# Mutating a helical minibinder against a GIY-YIG domain protein

The surface this binder covers is a short helix running into a proline-containing loop, together with a nearby strand and the loops around it. It mixes tryptophan and proline rings with backbone groups and charged side chains. It belongs to a GIY-YIG domain-containing protein from Actinomycetes, and the sequence may be just one domain of that protein.

Target: MVDLETPHDTSARLEAYQDVEGLAEWSPWAPFAEALPWAPRLPGVYLFREHDTHRIRYLGMAGERGGGGRPQGLYGGLSVHRTGTGVMSGFAEAALDRALADPAWVEARLGRLRAGHPGRTRDWARDAVLRLAPEVSWTACHERADARHLEVQVDALLRPFGLWNR

The starting binder has 86 residues in three helices: MKKEEFEKEMKEFLERFAEEALKRNTGFFKNEESMNKMADSQLEQLKENLEALVPEEFKESLEKLFKSFEKKFREKVKEAYKKKNS

Predicted structure:
């Protein structure tokens, strides 16, 4: 179900988006599936938005991994949303809620179940994010602390406007 | 796959990589240090990924193509930085 806003609330949200735009030089919005390979292994902040409404729904921060963790930085943080590894995010959960409201999407998965191939929660969540076809934008930072600071500023501006973050 | 086909496809991929990486990360190029840091990160990541995926028989071709590409990529990054900050 699409969020309904008054004209005043829409204006306030778009103003907040402009304020966020002024905080950093963000990459052009692009489909997440296509953009991920170009994300650097540097600290930074990233945003997901719905491709149809352009509403920003998720704010993420990526830092460097202590102790030599595998995928690091923006590339690593974004990859979690592509593969579904780790803990399901509020973004993935919201995407799945929307997919479950789509009878054709559910029916296809019922077909798989009837054929003996039940999906796991992670697989359904990953598929739901792909169905959402979100767009992504990011900005790289020099250090984790810079990314953390920017994340706080962006969160404060966007918090009133329907983020799916938990 | 023939060597010529590999080289053609790899050159096309590398050109797309340069175009997209610059397009999506120009905000990071605020000074010469950040320009170099981004270029180093992107090239190291790309090299690691390609070496893991490319068959042994094409690795000499890859090494030659990548060395040429690295030089071109750093020139393009420098040009983008100057254009943004001039």
């Amino acid at each position: 179900m699409v969020d309904l806003e008054t004209p005043h609330d829409t204006s306030a949200r778009l103003e907040a988006y402009q304020d966020v735009e002024g905080l950093a030089e963000w990459s052009p919005w692009a489909p997440f599936a296509e953009a991920l390979p170009w994300a650097p292994r540097l600290p930074g902040v990233y945003l997901f938005r719905e491709h149809d409404t352009h509403r920003i729904r998720y704010l993420g921060m990526a830092g460097e991994r202590g102790g030599g963790g595998r995928p690091q930085g923006l590339y690593g943080g974004l990859s979690v949303h592509r593969t579904g590894t780790g803990v399901m995010s509020g973004f993935a959960e919201a995407a799945l809620d929307r997919a479950l409201a789509d009878p054709a999407w559910v029916e296809a998965r019922l077909g798989r179940l009837r054929a003996g191939h039940p999906g796991r929660t992670r697989d359904w969540a990953r598929d739901a994010v792909l169905r959402l076809a979100p767009e992504v934008s990011w900005t790289a930072c020099h250090e984790r602390a810079d990314a953390r600071h920017l994340e706080v500023q962006v969160d404060a501006l966007l918090r009133p406007f329907g983020l799916w973050n938990r | 796959m023939k060597k010529e086909e590999f080289e053609k496809e790899m050159k096309e991929f590398l050109e797309r990589f340069a175009e997209e990486a610059l397009k999506r990360n120009t905000g990071f190029f605020k000074n010469e240090e950040s320009m170099n840091k981004m270029a180093d990160s992107q090239l190291e990541q790309l090299k690691e990924n390609l070496e893991a995926l490319v068959p042994e028989e094409f690795k000499e071709s890859l090494e030659k193509l990548f060395k040429s590409f690295e030089k071109k990529f750093r020139e393009k990054v420098k040009e983008a930085y100057k254009k943004k900050n001039s």

Every structure and outcome here is computed, and none comes from a binding experiment.

At the start, the binder's first helix lies against target W38 and W138, while its second runs past target R41 and L42. Each mutant is made from the best design so far, which I call the current lead, and is compared with it.

## M to I at position 38

Binder M38, in the second helix, only grazes target L42. Under this replacement, predicted affinity for the target goes down, so the starting design remains the current lead.

The mutant has no reliable modelled pose, which leaves no new contacts to inspect. Isoleucine is still hydrophobic, but it branches close to the backbone and is less comfortable in a helix. Methionine's length and flexibility may matter more than its faint contact suggests.

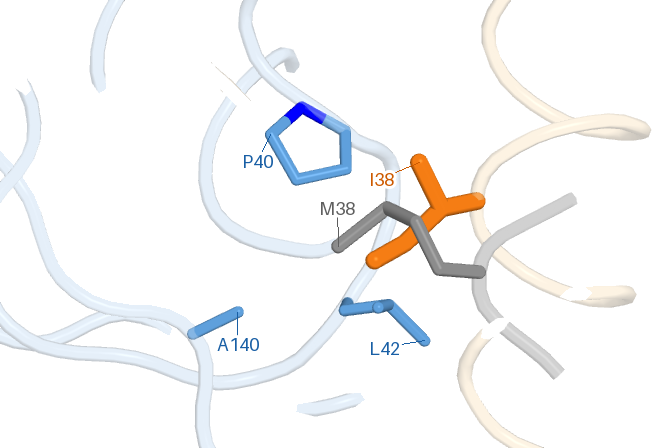
M to I at binder position 38 near target P40, L42 and A140, with the old side chain in gray, the new one in orange and target residues in blue. Each close-up shows one of several predicted models, with close polar atoms joined by dashes; only those that persist from model to model count as bonds in the text.

## R to L at position 24

Binder R24, in the first helix, rests on target A35, W38 and W138 and makes a backbone hydrogen bond with W138. Predicted engagement of the target wanes in the leucine mutant, and I keep the current lead.

No dependable complex emerges. Leucine might look like a natural partner for tryptophans, but arginine can lay both its long chain and its flat, charged tip against aromatic rings. Losing that reach is a plausible cost.

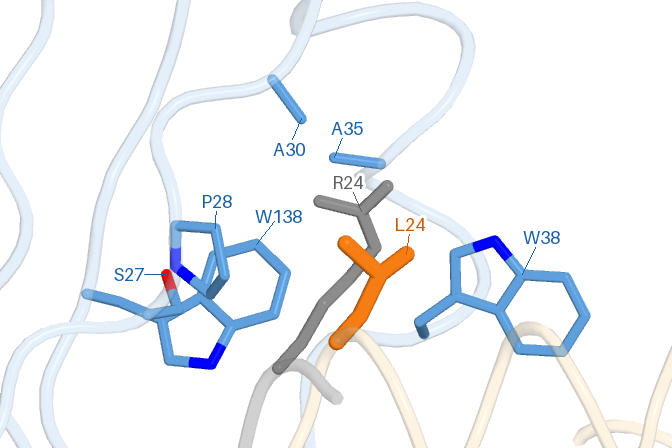
R to L at binder position 24, with target A35, W38 and W138 among the residues drawn.

## Q to E at position 45

Binder Q45, in the second helix, hydrogen bonds to the backbone of target A39 and leans on target R41. My guess from the prediction is that glutamate weakens binding, so it is not carried forward.

The model cannot place this mutant with confidence. A negative charge beside R41 sounds attractive, but glutamate gives up the amide that lets glutamine donate a hydrogen bond. If the A39 backbone needs a donor, a carboxylate cannot satisfy it.

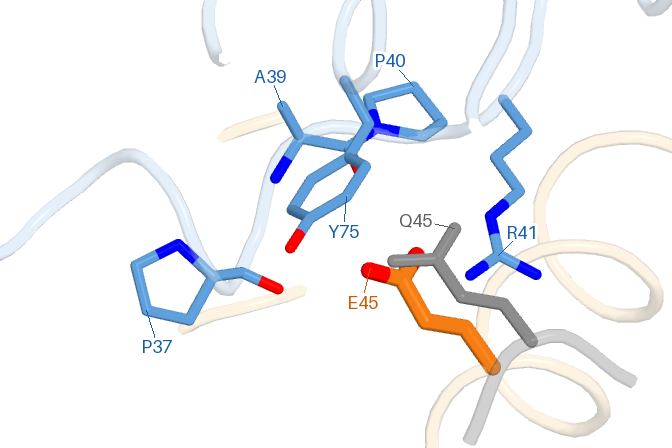
Q to E at binder position 45, beside target A39, R41 and Y75.

## M to Q at position 38

This mutant returns to binder M38 and its light touch on target L42. The expected effect on affinity is detrimental, and methionine stays.

Again the pose is uncertain. Glutamine is unbranched near the backbone and about as long as methionine, but it is polar. Taken with isoleucine, this suggests the position prefers a side chain that is both flexible and hydrophobic, perhaps partly for the binder's own packing.

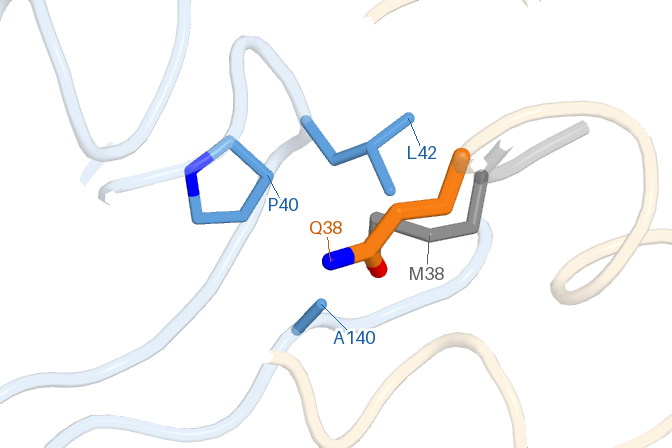
M to Q at binder position 38, near target P40, L42 and A140.

## G to Q at position 27 and Q to N at position 45

Binder G27, late in the first helix, hardly reaches target E25. Binder Q45 has its hydrogen bond to the target's A39 backbone and its contact with R41. Consider the two replacements together, which tend to improve binding in the model. This mutant becomes the current lead.

The new Q27 lies against target E25 and hydrogen bonds to the backbone of target W26. N45 hydrogen bonds to the target backbone at P37 and A39, bonds to R41 as well, and touches Y75. Nearby, binder F28 shifts from target L42 and C141 toward W138 and T139.

The shorter amide may fit the target loop more snugly, while replacing glycine may steady the helix and add contact surface. Neither replacement is tested alone, so I cannot divide the credit.

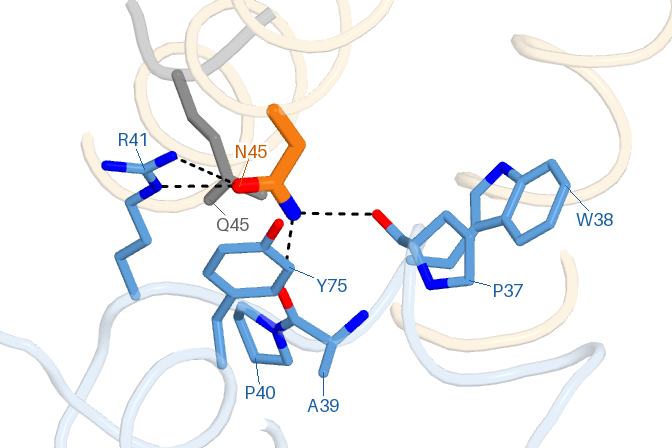
Q to N at binder position 45, with target P37, A39, R41 and Y75.

## E to P at position 33

Binder E33 sits early in the second helix and just brushes target H142. The proline mutant probably binds much less strongly, going by the prediction, and is dropped.

It yields no trustworthy pose. Proline restricts the backbone and could disturb the start of this helix, although so slight an original contact does not explain so large a loss.

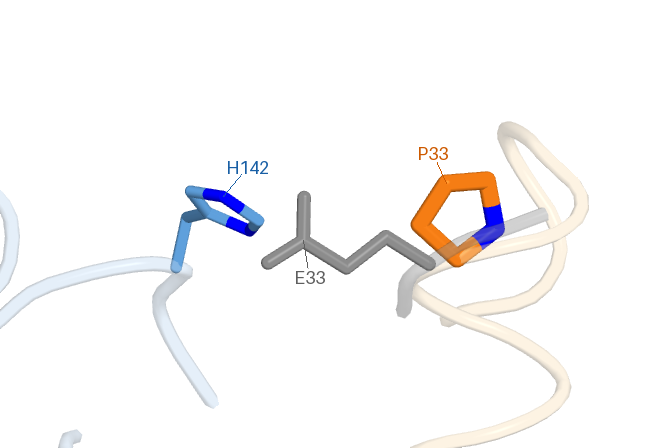
E to P at binder position 33, next to target H142.

## E to Y at position 33

The same binder glutamate, at the fringe of target H142, now becomes an aromatic residue. Under this replacement, computed affinity goes down sharply, so E33 is retained.

The placement is again unreliable, and a proline-specific explanation cannot cover both results. Both replacements remove a negative charge near the beginning of a helix, where such a charge is often stabilizing. That shared loss could matter, but it is only an inference.

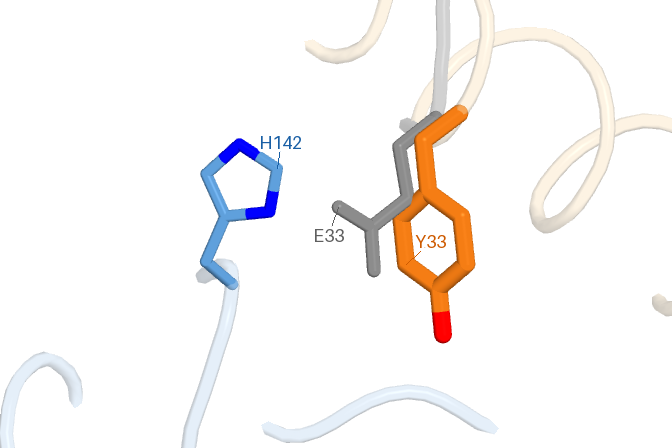
E to Y at binder position 33, next to target H142.

## Q to L at position 42

Binder Q42, in the second helix, touches target W38 and hydrogen bonds to its backbone. Modelled engagement of the target intensifies greatly with leucine, and this mutant takes over as the current lead.

L42 sits against target P40. In the first helix, binder R16 gains a salt bridge to target E34 and contact with W38, and binder K23 meets target P28. A few contacts go, including that of binder R24 with target A35.

The likely reason is that the proline and tryptophan rings make a mostly nonpolar patch. Covering it with leucine seems to be worth more than glutamine's hydrogen bond.

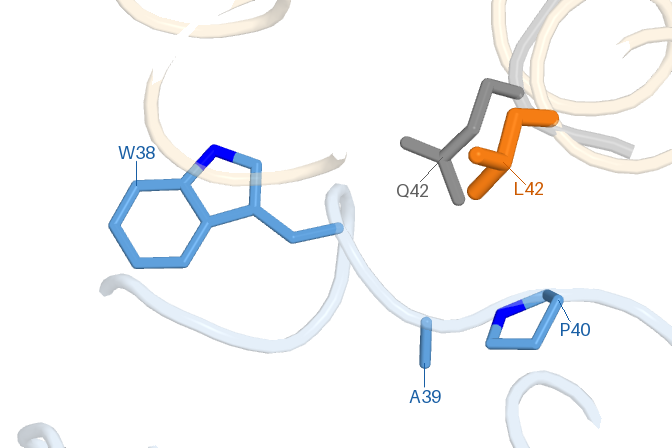
Q to L at binder position 42, against target W38, A39 and P40.

## A to F at position 21 and N to V at position 49

Binder A21, in the first helix, makes marginal contact with target W38, while binder N49, in the second, hydrogen bonds to target Y75. My guess, based on the modelling, is that the pair weakens binding severely. Neither replacement is kept.

There is no credible pose to examine. Phenylalanine may be too large for the space beside W38, and valine's side chain cannot hydrogen bond to Y75. Either or both could be responsible.

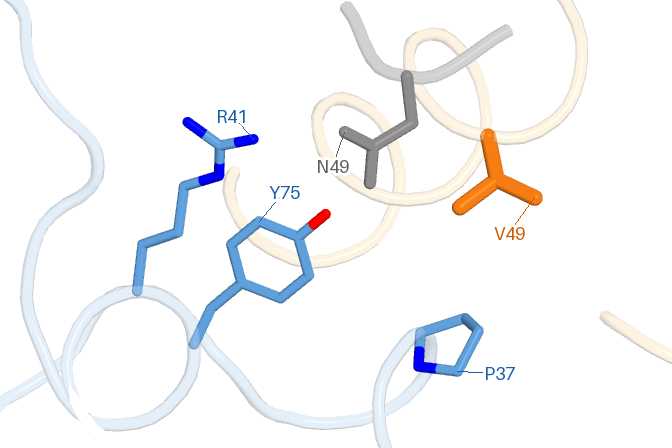
N to V at binder position 49, near target P37, R41 and Y75.

## N to L at position 45

In the current lead, binder N45 hydrogen bonds to target R41 and rests against Y75. The predicted effect of leucine on affinity is strongly detrimental, so asparagine stays.

L45 does fit against target P40, R41 and Y75, but the hydrogen bond is gone. Binder R16 also loses target E34 and W38, and binder N25 loses target P40. With the glutamate result, this suggests that position 45 needs an amide's hydrogen bonding, and that filling the space is not enough.

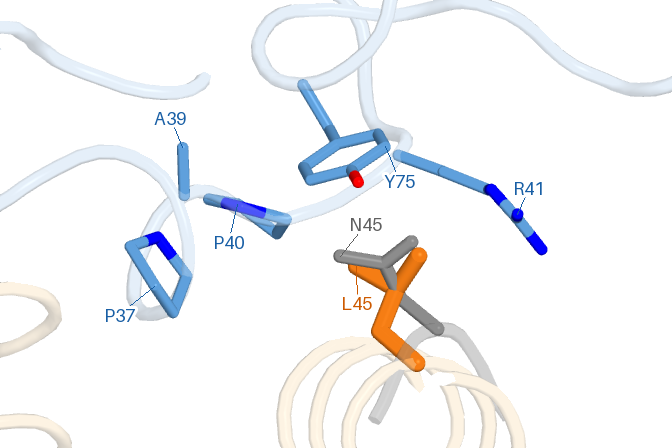
N to L at binder position 45, with target P40, R41 and Y75.

## Q to L at position 27 and L to K at position 42

In the current lead's model, binder Q27 touches target E25 and hydrogen bonds to T139 and the backbone of A140. Binder L42 covers target P40. Consider this pair of replacements, which tends to worsen predicted binding by a wide margin. The current lead stands.

The mutant finds no convincing pose. Leucine removes the hydrogen bonding at position 27, and lysine brings a charge to the nonpolar patch at position 42. Both are plausible costs, and this mutant cannot separate them.

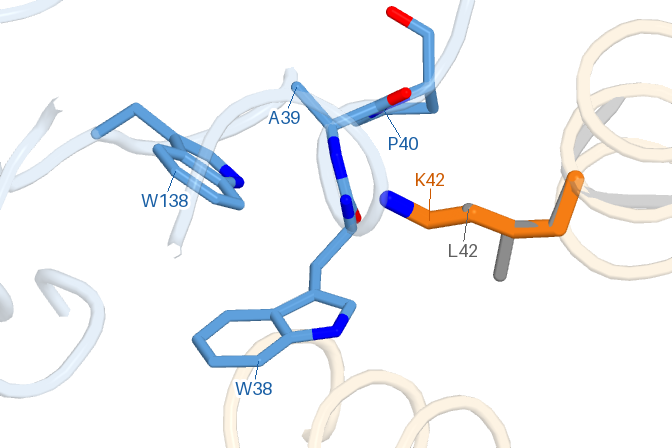
L to K at binder position 42, laid onto the earlier design's pose near target W38, P40 and W138.

## A to K at position 21

Here binder A21, which skims target W38, is changed on its own. The lysine mutant probably binds far less strongly according to the model, and alanine stays.

Its position on the target is unresolved. I suspect there is little room between the helix and the tryptophan, which would also fit the earlier mutant carrying phenylalanine. A light contact need not mean spare space.

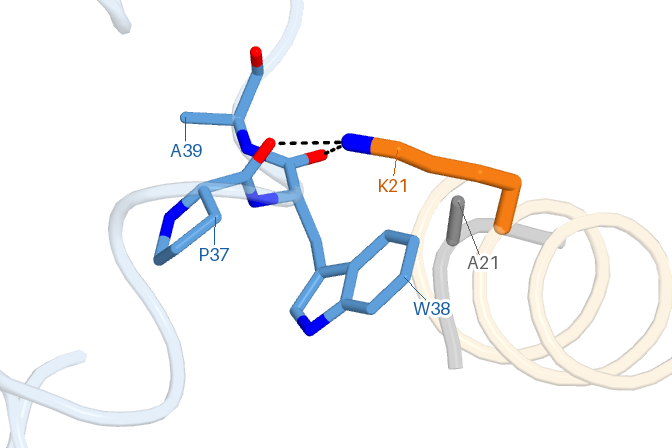
A to K at binder position 21, beside target P37, W38 and A39.

## N to E at position 49

Binder N49 contributes a hydrogen bond to target Y75. Under the change to glutamate, predicted affinity goes up, and the mutant becomes the current lead.

E49 keeps the bond to Y75, touches target P37 and forms a salt bridge with target R82. Binder F17, A21 and S41 also settle against target P37, W38 and R41, respectively. The longer, acidic side chain appears to reach a positive partner without sacrificing the existing hydrogen bond, which valine could not have made.

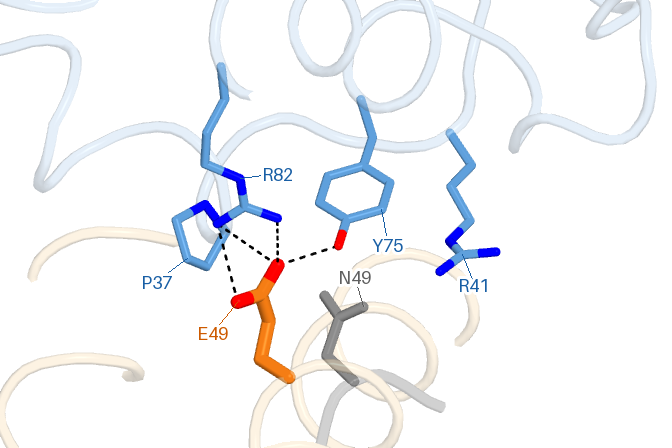
N to E at binder position 49, with target P37, Y75 and R82.

## F to Y at position 17 and Q to H at position 27

Both positions lie in the first helix, where binder F17 rests on target P37 and W38 and binder Q27 on target E25. Computed engagement of the target wanes in this double mutant, so I keep the current lead.

Y17 retains the packing and adds a hydrogen bond to the target's P37 backbone. H27 touches target E25, T139 and A140, and hydrogen bonds to T139 and the A140 backbone. Meanwhile, binder F28 loses its backbone hydrogen bond with target H142, and binder N45 loses its bond to the P37 backbone while gaining packing on target R41.

The new bonds may come at the expense of better-placed ones, but the contacts do not clearly explain the outcome or single out either replacement.

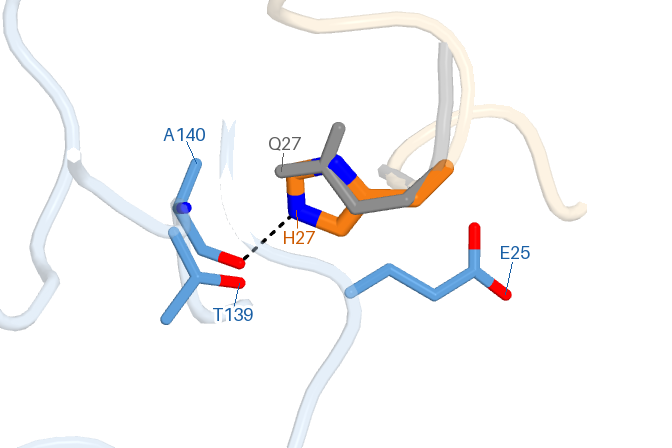
Q to H at binder position 27, with target E25, T139 and A140.

## E to A at position 20

Binder E20, in the first helix, lies against target W38. My guess from the computed result is that alanine weakens binding substantially, so it is not adopted.

A20 still touches W38, but binder R16 loses target E34 and W38, and binder K23 loses target P28. Glutamate sits about one helical turn from each of these basic residues, so it may help hold them in place as well as covering the tryptophan.

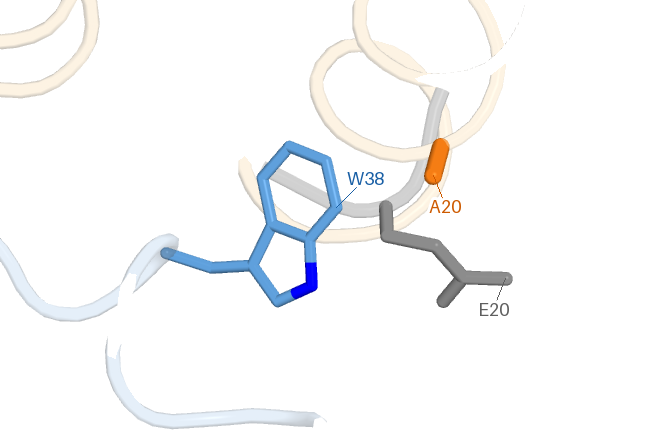
E to A at binder position 20, against target W38.

## The final design and what the target wants

The best design overall carries G to Q at position 27, Q to L at position 42, Q to N at position 45 and N to E at position 49. It is predicted to bind far better than the starting design, with a confidently modelled interface.

Final binder: MKKEEFEKEMKEFLERFAEEALKRNTQFFKNEESMNKMADSLLENLKEELEALVPEEFKESLEKLFKSFEKKFREKVKEAYKKKNS

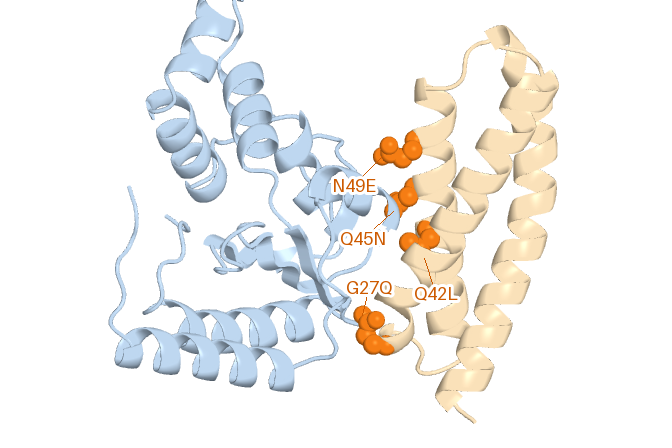
The whole final complex, with the target in pale blue, the binder in pale orange and the side chains that differ from the start as orange spheres.

The predictions favor a binder that surrounds target W38 and the neighboring prolines. Binder R16, F17, E20, A21 and R24 do this from the first helix, with a long arginine preferred at 24, glutamate at 20 and a small side chain at 21. From the second helix, leucine at 42 and flexible methionine at 38 provide nonpolar cover for target P40. Binder F28 covers target L42 and A140 to H142, though it was never varied.

Around that center, the predictions favor well-matched polar groups: a short amide at binder position 45 for the target's loop backbone and R41, and glutamate at 49 for target Y75 and R82. Glutamine at 27 is a reasonable choice, though it was only tested alongside other replacements.

They argue against leucine or glutamate at binder position 45, long or bulky side chains at 21, and trimming 20 to alanine. They also discourage treating light contacts as free positions, since every replacement tried at 33 and 38 lowers predicted affinity.